User: What stands out at this site on the target, a bacterial protein containing an NADH:ubiquinone oxidoreductase 30 kDa subunit domain?

Target: MLTNVKEISRDTLLNEVAAMMPQGYRFVTMTCVDCGEYHDIMYHFDKDYVLSTLRLKLLKGQKLPSISDIIFAAIIVENEIRDLFGIPVKGLALNYEGRFLLTEDAPIAPFNKPVVNTETKSNN

Starting minibinder: NEKIEEFYEIAKFQLAEKQLTGSLQLAEYIIRLVQDNKKGKVKLPSKNVDEGEKLAKEILKKYFEYVKIYRKKPDEKIAKEYLKENFKILFELV

Predicted complex (target, then binder):
Amino acid sequence: MLTNVKEISRDTLLNEVAAMMPQGYRFVTMTCVDCGEYHDIMYHFDKDYVLSTLRLKLLKGQKLPSISDIIFAAIIVENEIRDLFGIPVKGLALNYEGRFLLTEDAPIAPFNKPVVNTETKSNN
Amino acid sequence: NEKIEEFYEIAKFQLAEKQLTGSLQLAEYIIRLVQDNKKGKVKLPSKNVDEGEKLAKEILKKYFEYVKIYRKKPDEKIAKEYLKENFKILFELV
């Protein structure tokens, strides 16, 4: 179970991220969980070897603002999440990562629930 | 102590969910922790050092497997340059 989690919203995301950087936090990575009606989006930061997390519930159909204008390192994981979960990421710069991690013929959004069936959830 | 293990839990989750780019970012962080411990900048139990190195190597293995499986014309040199450019600390294990 993660500690130091702050629940945020799509509307406050950029302000929250921008506020962390002057405090000395370092961006570590993002995680995404498909929870059916929404995606659970988590932004993980480190300060003095302690994990802090901003957590956002993104309803399916909503766009996720990119934090890449504040944190350039987020570009590659944002592209990964878009490609794997089908989340429209607003303001995301294109990069090699989408092609590097997925072939041109790989399924779009292979981890998105409930119907893609790219995992073990088929009757096959 | 227990909070450091949260980074390992996230990395294991990302690996299980095939968030390879995310797991590479976290592997980079974990190897920085291991290096900082060896330099005396942070104190980690020896089991966490061993686990961190093992997990980072597993993530690298999955990354190269992914490149081989999902890119029709895999180029190991390009895959290594990507790591070198974006994950300099992790690349030291390659």

Model: A glutamate, the target's Glu80, which hydrogen-bonds to the backbone at the start of the binder's second helix. Target strands run alongside it. All structures and binding changes here are computed predictions, not observations.

User: In the first round, does p.Tyr66Phe/p.Arg71Ile/p.Ala79Arg strengthen or weaken the complex?

Model: The prediction is that it weakens it. Phe66 lacks the hydroxyl that bonded to the backbone of target Leu101. Ile71 gains contact with that leucine and Arg79 bonds to the backbone of target Phe100, apparently without compensating. The start remains the working design.

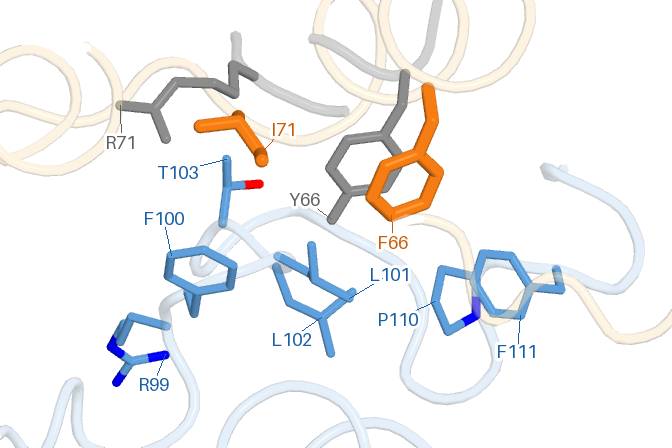
p.Tyr66Phe and p.Arg71Ile near target Phe100, Leu101 and Thr103, with old side chains gray, new ones orange and target residues blue. Here and below, any dashes link polar atoms that lie close in one sampled model; the text goes by what most predictions agree on, which may be fewer bonds.

User: Would p.Phe7Leu/p.Gln14Leu/p.Tyr82Phe likely compromise the binder's hold?

Model: Yes, a looser hold is predicted. In the first helix, Phe7 spanned target Asp46, Tyr49, Val50 and Leu51, while the smaller leucine reaches only Leu51. Leu14 gives up hydrogen bonds to target Thr29 and Met30. Either loss might outweigh Phe82's new contact with target Phe100.

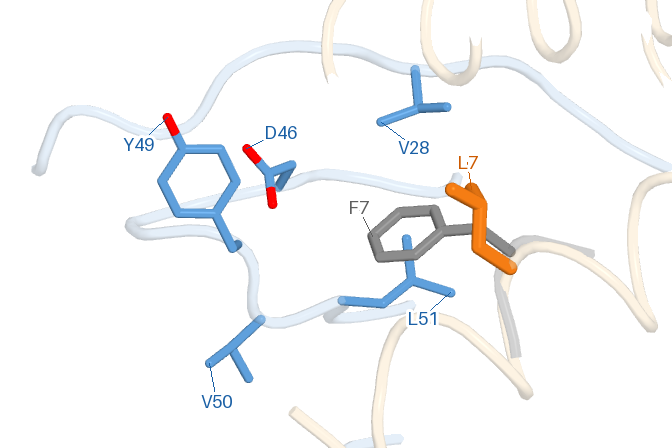
p.Phe7Leu beside target Asp46, Tyr49, Val50 and Leu51.

User: Up, down or flat: binding after p.Leu20Met/p.Thr21Asn/p.Tyr63Leu/p.Arg71Tyr?

Model: Sharply down in the prediction, with no reliable binding arrangement. Binder Leu20 and Thr21 offered their backbone to target Glu80, so disturbing that helix tip is a plausible but unproven cause.

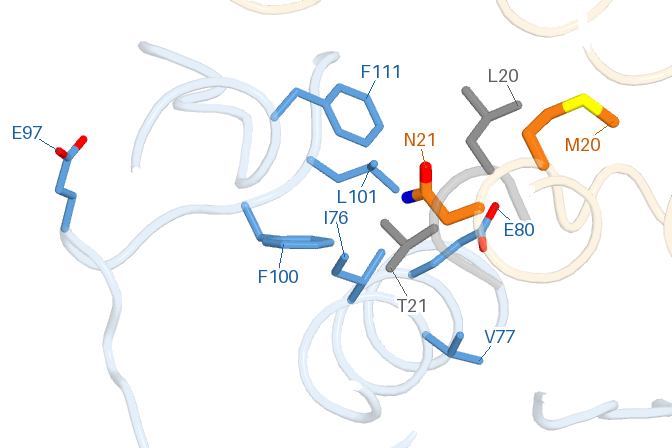
p.Thr21Asn and p.Leu20Met near target Ile76, Val77 and Glu80.

User: Does p.Lys3Pro reduce affinity?

Model: No, predicted affinity stays about level. Lys3 rested on target Val50, which proline only grazes, suggesting that this contact is dispensable. The substitution is not kept.

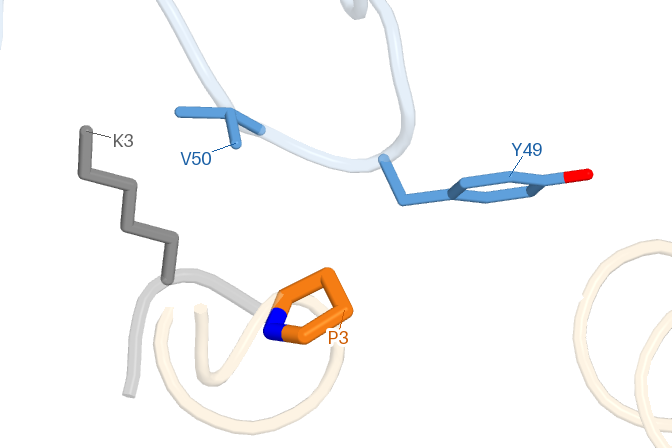
p.Lys3Pro beside target Tyr49 and Val50, with the old binder laid onto the new pose.

User: Is p.Leu33Ile better, worse or the same for binding?

Model: Better, by prediction, and it joins the working design. Both side chains lie against target Tyr49 from the second helix, but binder Asp36 now presses on that ring too. Isoleucine's different branching may let the patch fit more snugly.

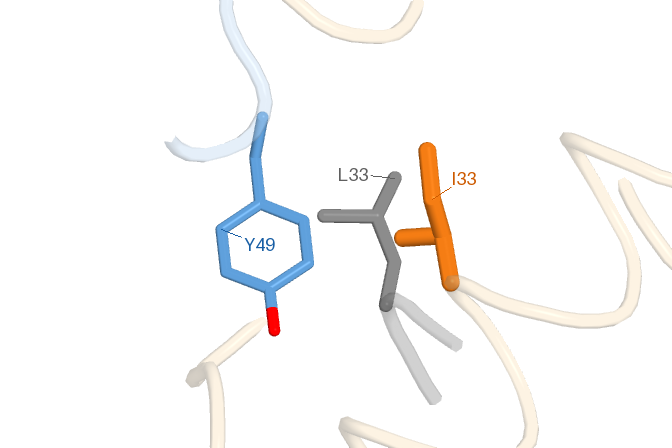
p.Leu33Ile beside target Tyr49.

User: Does p.Lys18Trp/p.Gln19Gly/p.Gln25His/p.Tyr63Trp strengthen or weaken the complex?

Model: It greatly weakens the modelled complex, and the binder shifts. Gly19 loses the bond to target Cys32's backbone, and His25 loses glutamine's bonds to target Thr29 and Ala73. Binder Leu20 also releases target Glu80. Trp18's contact with target Phe111 seems a poor exchange for this polar network.

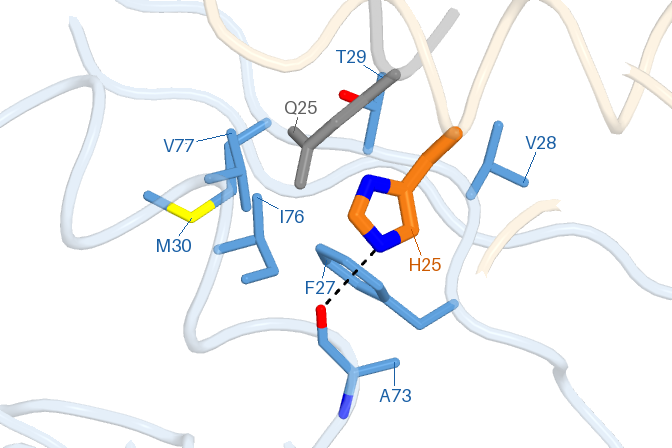
p.Gln25His among target Thr29, Ala73, Ile76 and Val77.

User: Would p.Phe7Ile/p.Glu9Asp/p.Tyr29Glu/p.Arg32Ala compromise the hold?

Model: Yes, severely: the prediction finds no convincing placement. The binder loses both rings that covered target Val28 and Asp46, and Glu29 could put negative charge near that aspartate. Any relief from removing Arg32, close to the target's like-charged Arg26, appears insufficient.

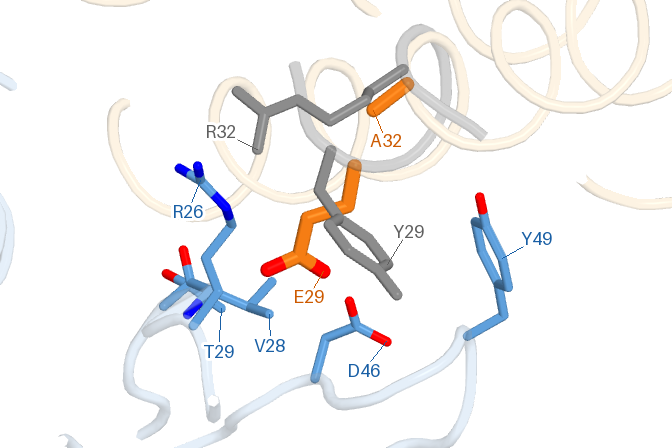
p.Tyr29Glu and p.Arg32Ala near target Arg26, Val28 and Asp46, with the variant laid onto the earlier pose.

User: Up, down or flat after p.Tyr70Asn?

Model: Computed binding is roughly flat. Tyrosine and asparagine alike only brush a target loop from the third helix, so little seems at stake. Tyr70 stays.

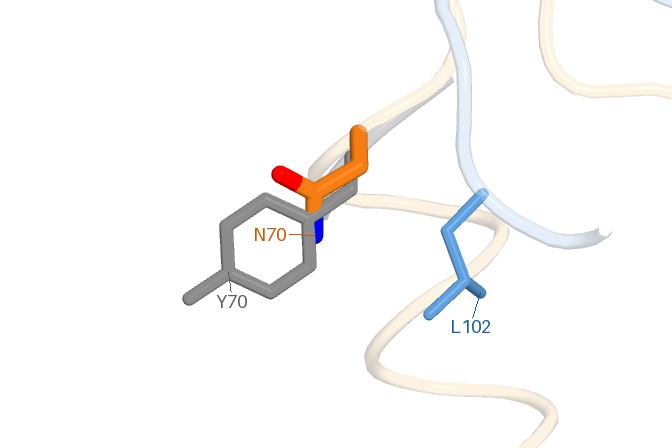
p.Tyr70Asn near target Leu102.

User: Does p.Gln25Phe reduce affinity?

Model: Yes, predicted affinity falls steeply. Binder Gln25 fits against target Thr29, Ile76 and Val77, bonding to Thr29 and the Ala73 backbone. Phenylalanine touches Ala73 and Val77 but cannot make those bonds, and its rigid ring may fit less well.

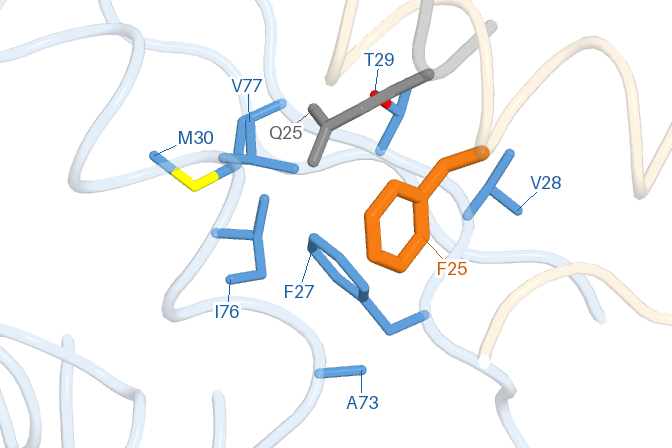
p.Gln25Phe among target Thr29, Ala73, Ile76 and Val77.

User: Is p.Phe7Tyr/p.Gln25Phe/p.Tyr82Phe better, worse or the same?

Model: Worse in the prediction, though less so than p.Gln25Phe alone. Glutamine's bonds vanish again, and Phe82 loses tyrosine's contacts with target Phe100 and Phe111. Tyr7's hydroxyl bonds to target Asp46, which may soften the loss.

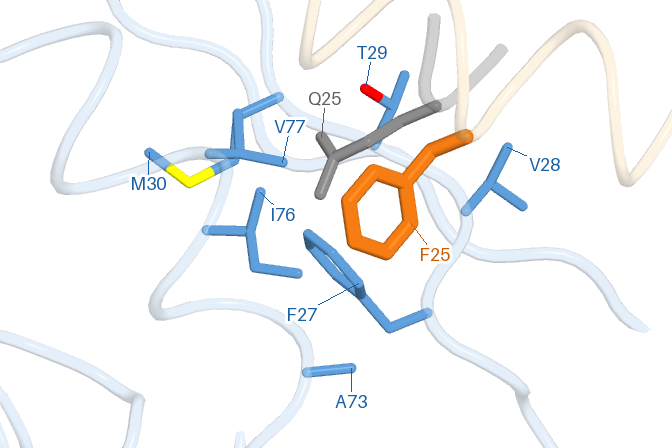
p.Gln25Phe near target Ala73, Ile76 and Val77.

User: Does p.Gln14Asn/p.Tyr66Trp/p.Phe87Asp strengthen or weaken the complex?

Model: A large weakening is predicted, with the binder displaced. The shorter Asn14 bonds to target Thr31 in place of Thr29, and Trp66 finds no lasting partner. Asp87 abandons target Ile76, a nonpolar surface that probably suits a ring better than a charge.

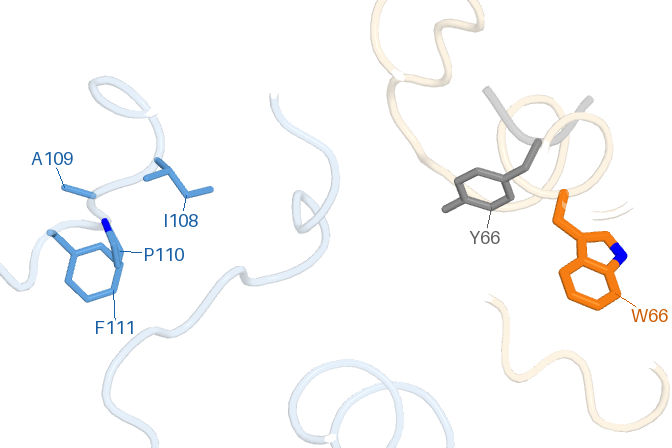
p.Tyr66Trp near target Ile108, Pro110 and Phe111.

User: Would p.Thr21Lys/p.Asp36Val/p.Tyr66Leu/p.Phe87Thr compromise the hold?

Model: Yes, badly, with no dependable complex predicted. Valine cannot replace Asp36's hydrogen bond to target Tyr49, and the binder's Thr21 and Phe87, both against target Ile76, go together. Their separate effects are unknown.

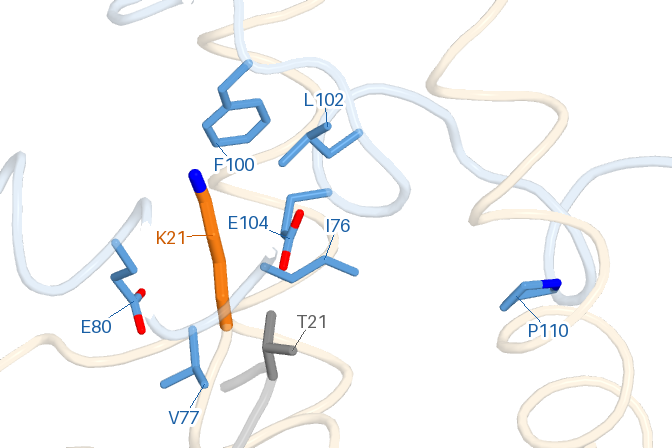
p.Thr21Lys near target Ile76, Val77 and Glu80.

User: Up, down or flat after p.Thr21Leu/p.Tyr29Ser/p.Tyr66Phe?

Model: Up, as computed, and all three enter the working design. Leu21 loses threonine's side-chain bond to target Glu80 but keeps the backbone bond and lies against Ile76. Phe66 reaches target Leu101, and binder Gln19 gains contact with target Thr31 and Glu80. These gains may outweigh Ser29's retreat from target Val28 and Asp46.

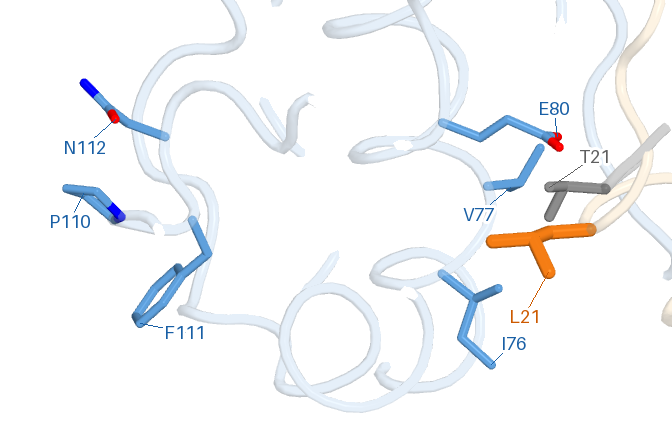
p.Thr21Leu beside target Ile76, Val77 and Glu80.

User: Does p.Gln25Phe reduce affinity in this new setting?

Model: Yes, predicted affinity drops. The ring meets target Phe27, Thr29, Ala73 and Val77, but glutamine's hydrogen bonds disappear, and binder Gln19 slips off target Glu80. Broader nonpolar contact is apparently not enough here.

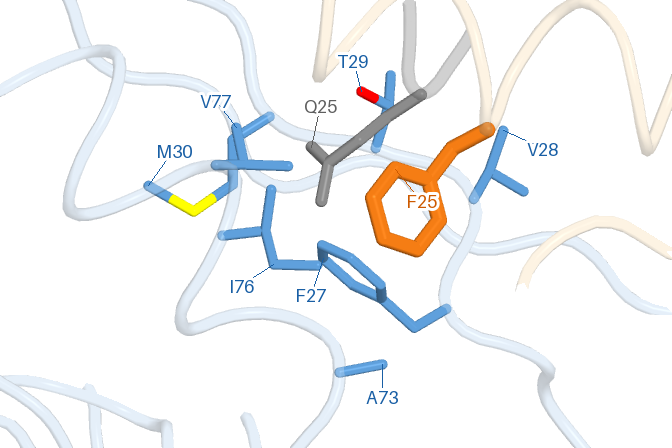
p.Gln25Phe among target Phe27, Thr29, Ala73 and Val77.

User: Is p.Lys18Glu/p.Ser29Arg/p.Tyr63Asp/p.Tyr82Met better, worse or the same?

Model: Far worse, with no trustworthy arrangement predicted. Glu18 could be repelled by target Glu80, and Arg29 by target Arg26, while Met82 removes a ring from target Phe100. These remain guesses.

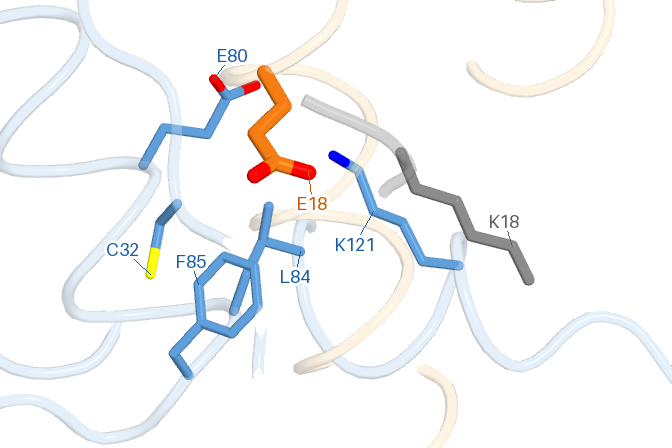
p.Lys18Glu near target Glu80, Leu84 and Phe85, with the variant laid onto the earlier pose.

User: Does p.Leu24Val strengthen or weaken the complex?

Model: Neither, according to the prediction. This second-helix position makes no lasting target contact with either side chain, and small gains and losses elsewhere seem to cancel. Leu24 stays.

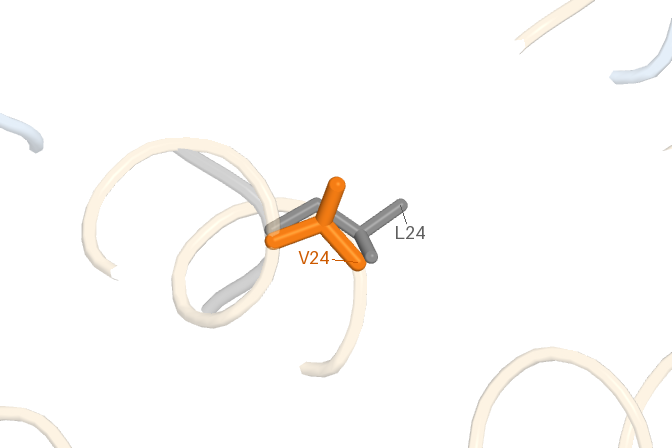
p.Leu24Val, with no target residue close enough to draw.

User: Would p.Phe7Tyr/p.Gln14Leu/p.Tyr70Asn/p.Tyr82Phe compromise the hold?

Model: Unlikely; the predicted hold tightens, and all four are carried forward. Tyr7 keeps its ring against target Val28 and Leu51 and adds a hydrogen bond to Asp46. Phe82 covers target Ile76 as well as Phe100. Leu14 gives up its polar bonds but stays on target Thr31, while Asn70 leaves target Leu101. The binder also shifts, so no single substitution earns the credit.

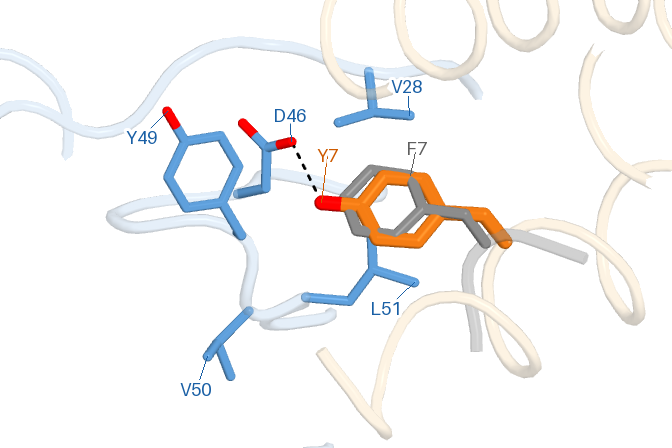
p.Phe7Tyr beside target Val28, Asp46 and Leu51.

User: Up, down or flat after p.Leu26His/p.Ser29Met/p.Arg32Gln/p.Val42Ile?

Model: Far down in the prediction. His26 moves from target Thr29 to Val28, Met29 reaches target Arg26, Val28 and Asp46, Gln32 removes a like-charge pairing, and Ile42 stays on target Tyr49. Binder Gln25 even regains bonds to target Thr29 and Ala73. The contacts do not explain this fall.

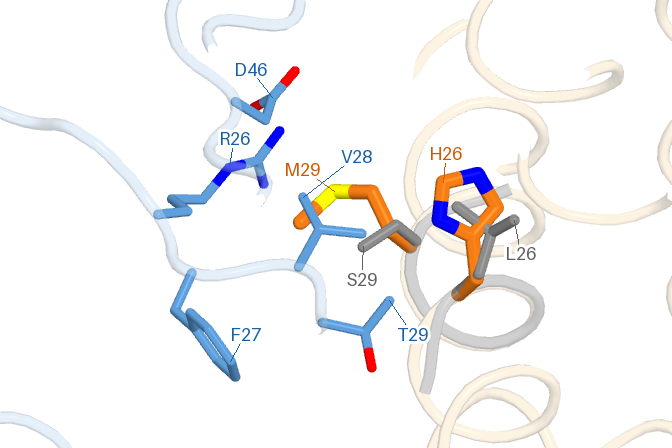
p.Ser29Met and p.Leu26His near target Arg26, Val28, Thr29 and Asp46.

User: Which design comes out best?

Model: The one carrying p.Phe7Tyr/p.Gln14Leu/p.Thr21Leu/p.Tyr29Ser/p.Leu33Ile/p.Tyr66Phe/p.Tyr70Asn/p.Tyr82Phe. It is predicted to bind far better than the start, with a confidently modelled interface.

Final sequence: NEKIEEYYEIAKFLLAEKQLLGSLQLAESIIRIVQDNKKGKVKLPSKNVDEGEKLAKEILKKYFEFVKINRKKPDEKIAKEFLKENFKILFELV

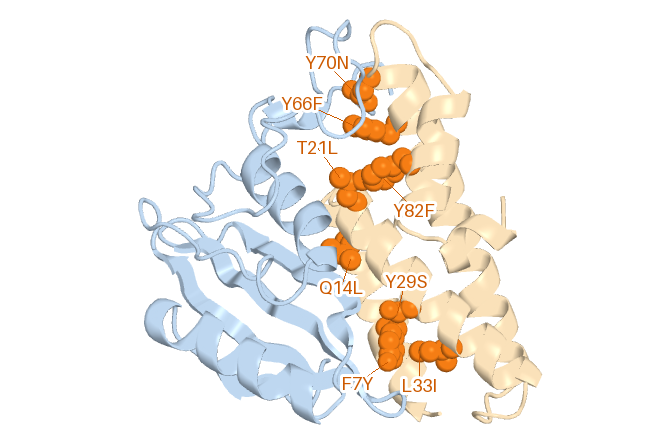
The final complex, with the target pale blue, the binder pale orange and side chains that differ from the start as orange spheres.

User: What does this target want from a binder?

Model: The predictions favor a helix tip, binder positions 20 to 22, that presents its backbone to target Glu80. Beside it they favor nonpolar cover for target Ile76, Phe100 and Leu101, supplied by Leu21, Phe66, Phe82 and Phe87. Along the target's strands, they favor a ring at binder position 7, with tyrosine able to bond to target Asp46. Target Tyr49 suits the binder's Ile33 and hydrogen-bonding Asp36.

Binder position 25 does best with glutamine, perhaps as much for its slim, flexible shape as its polarity, since the final design keeps it without those hydrogen bonds. Avoid a ring there. Shrinking position 7 or putting a small polar residue at 87 also looks risky, though only combined substitutions support that. Added contacts alone do not ensure better predicted binding.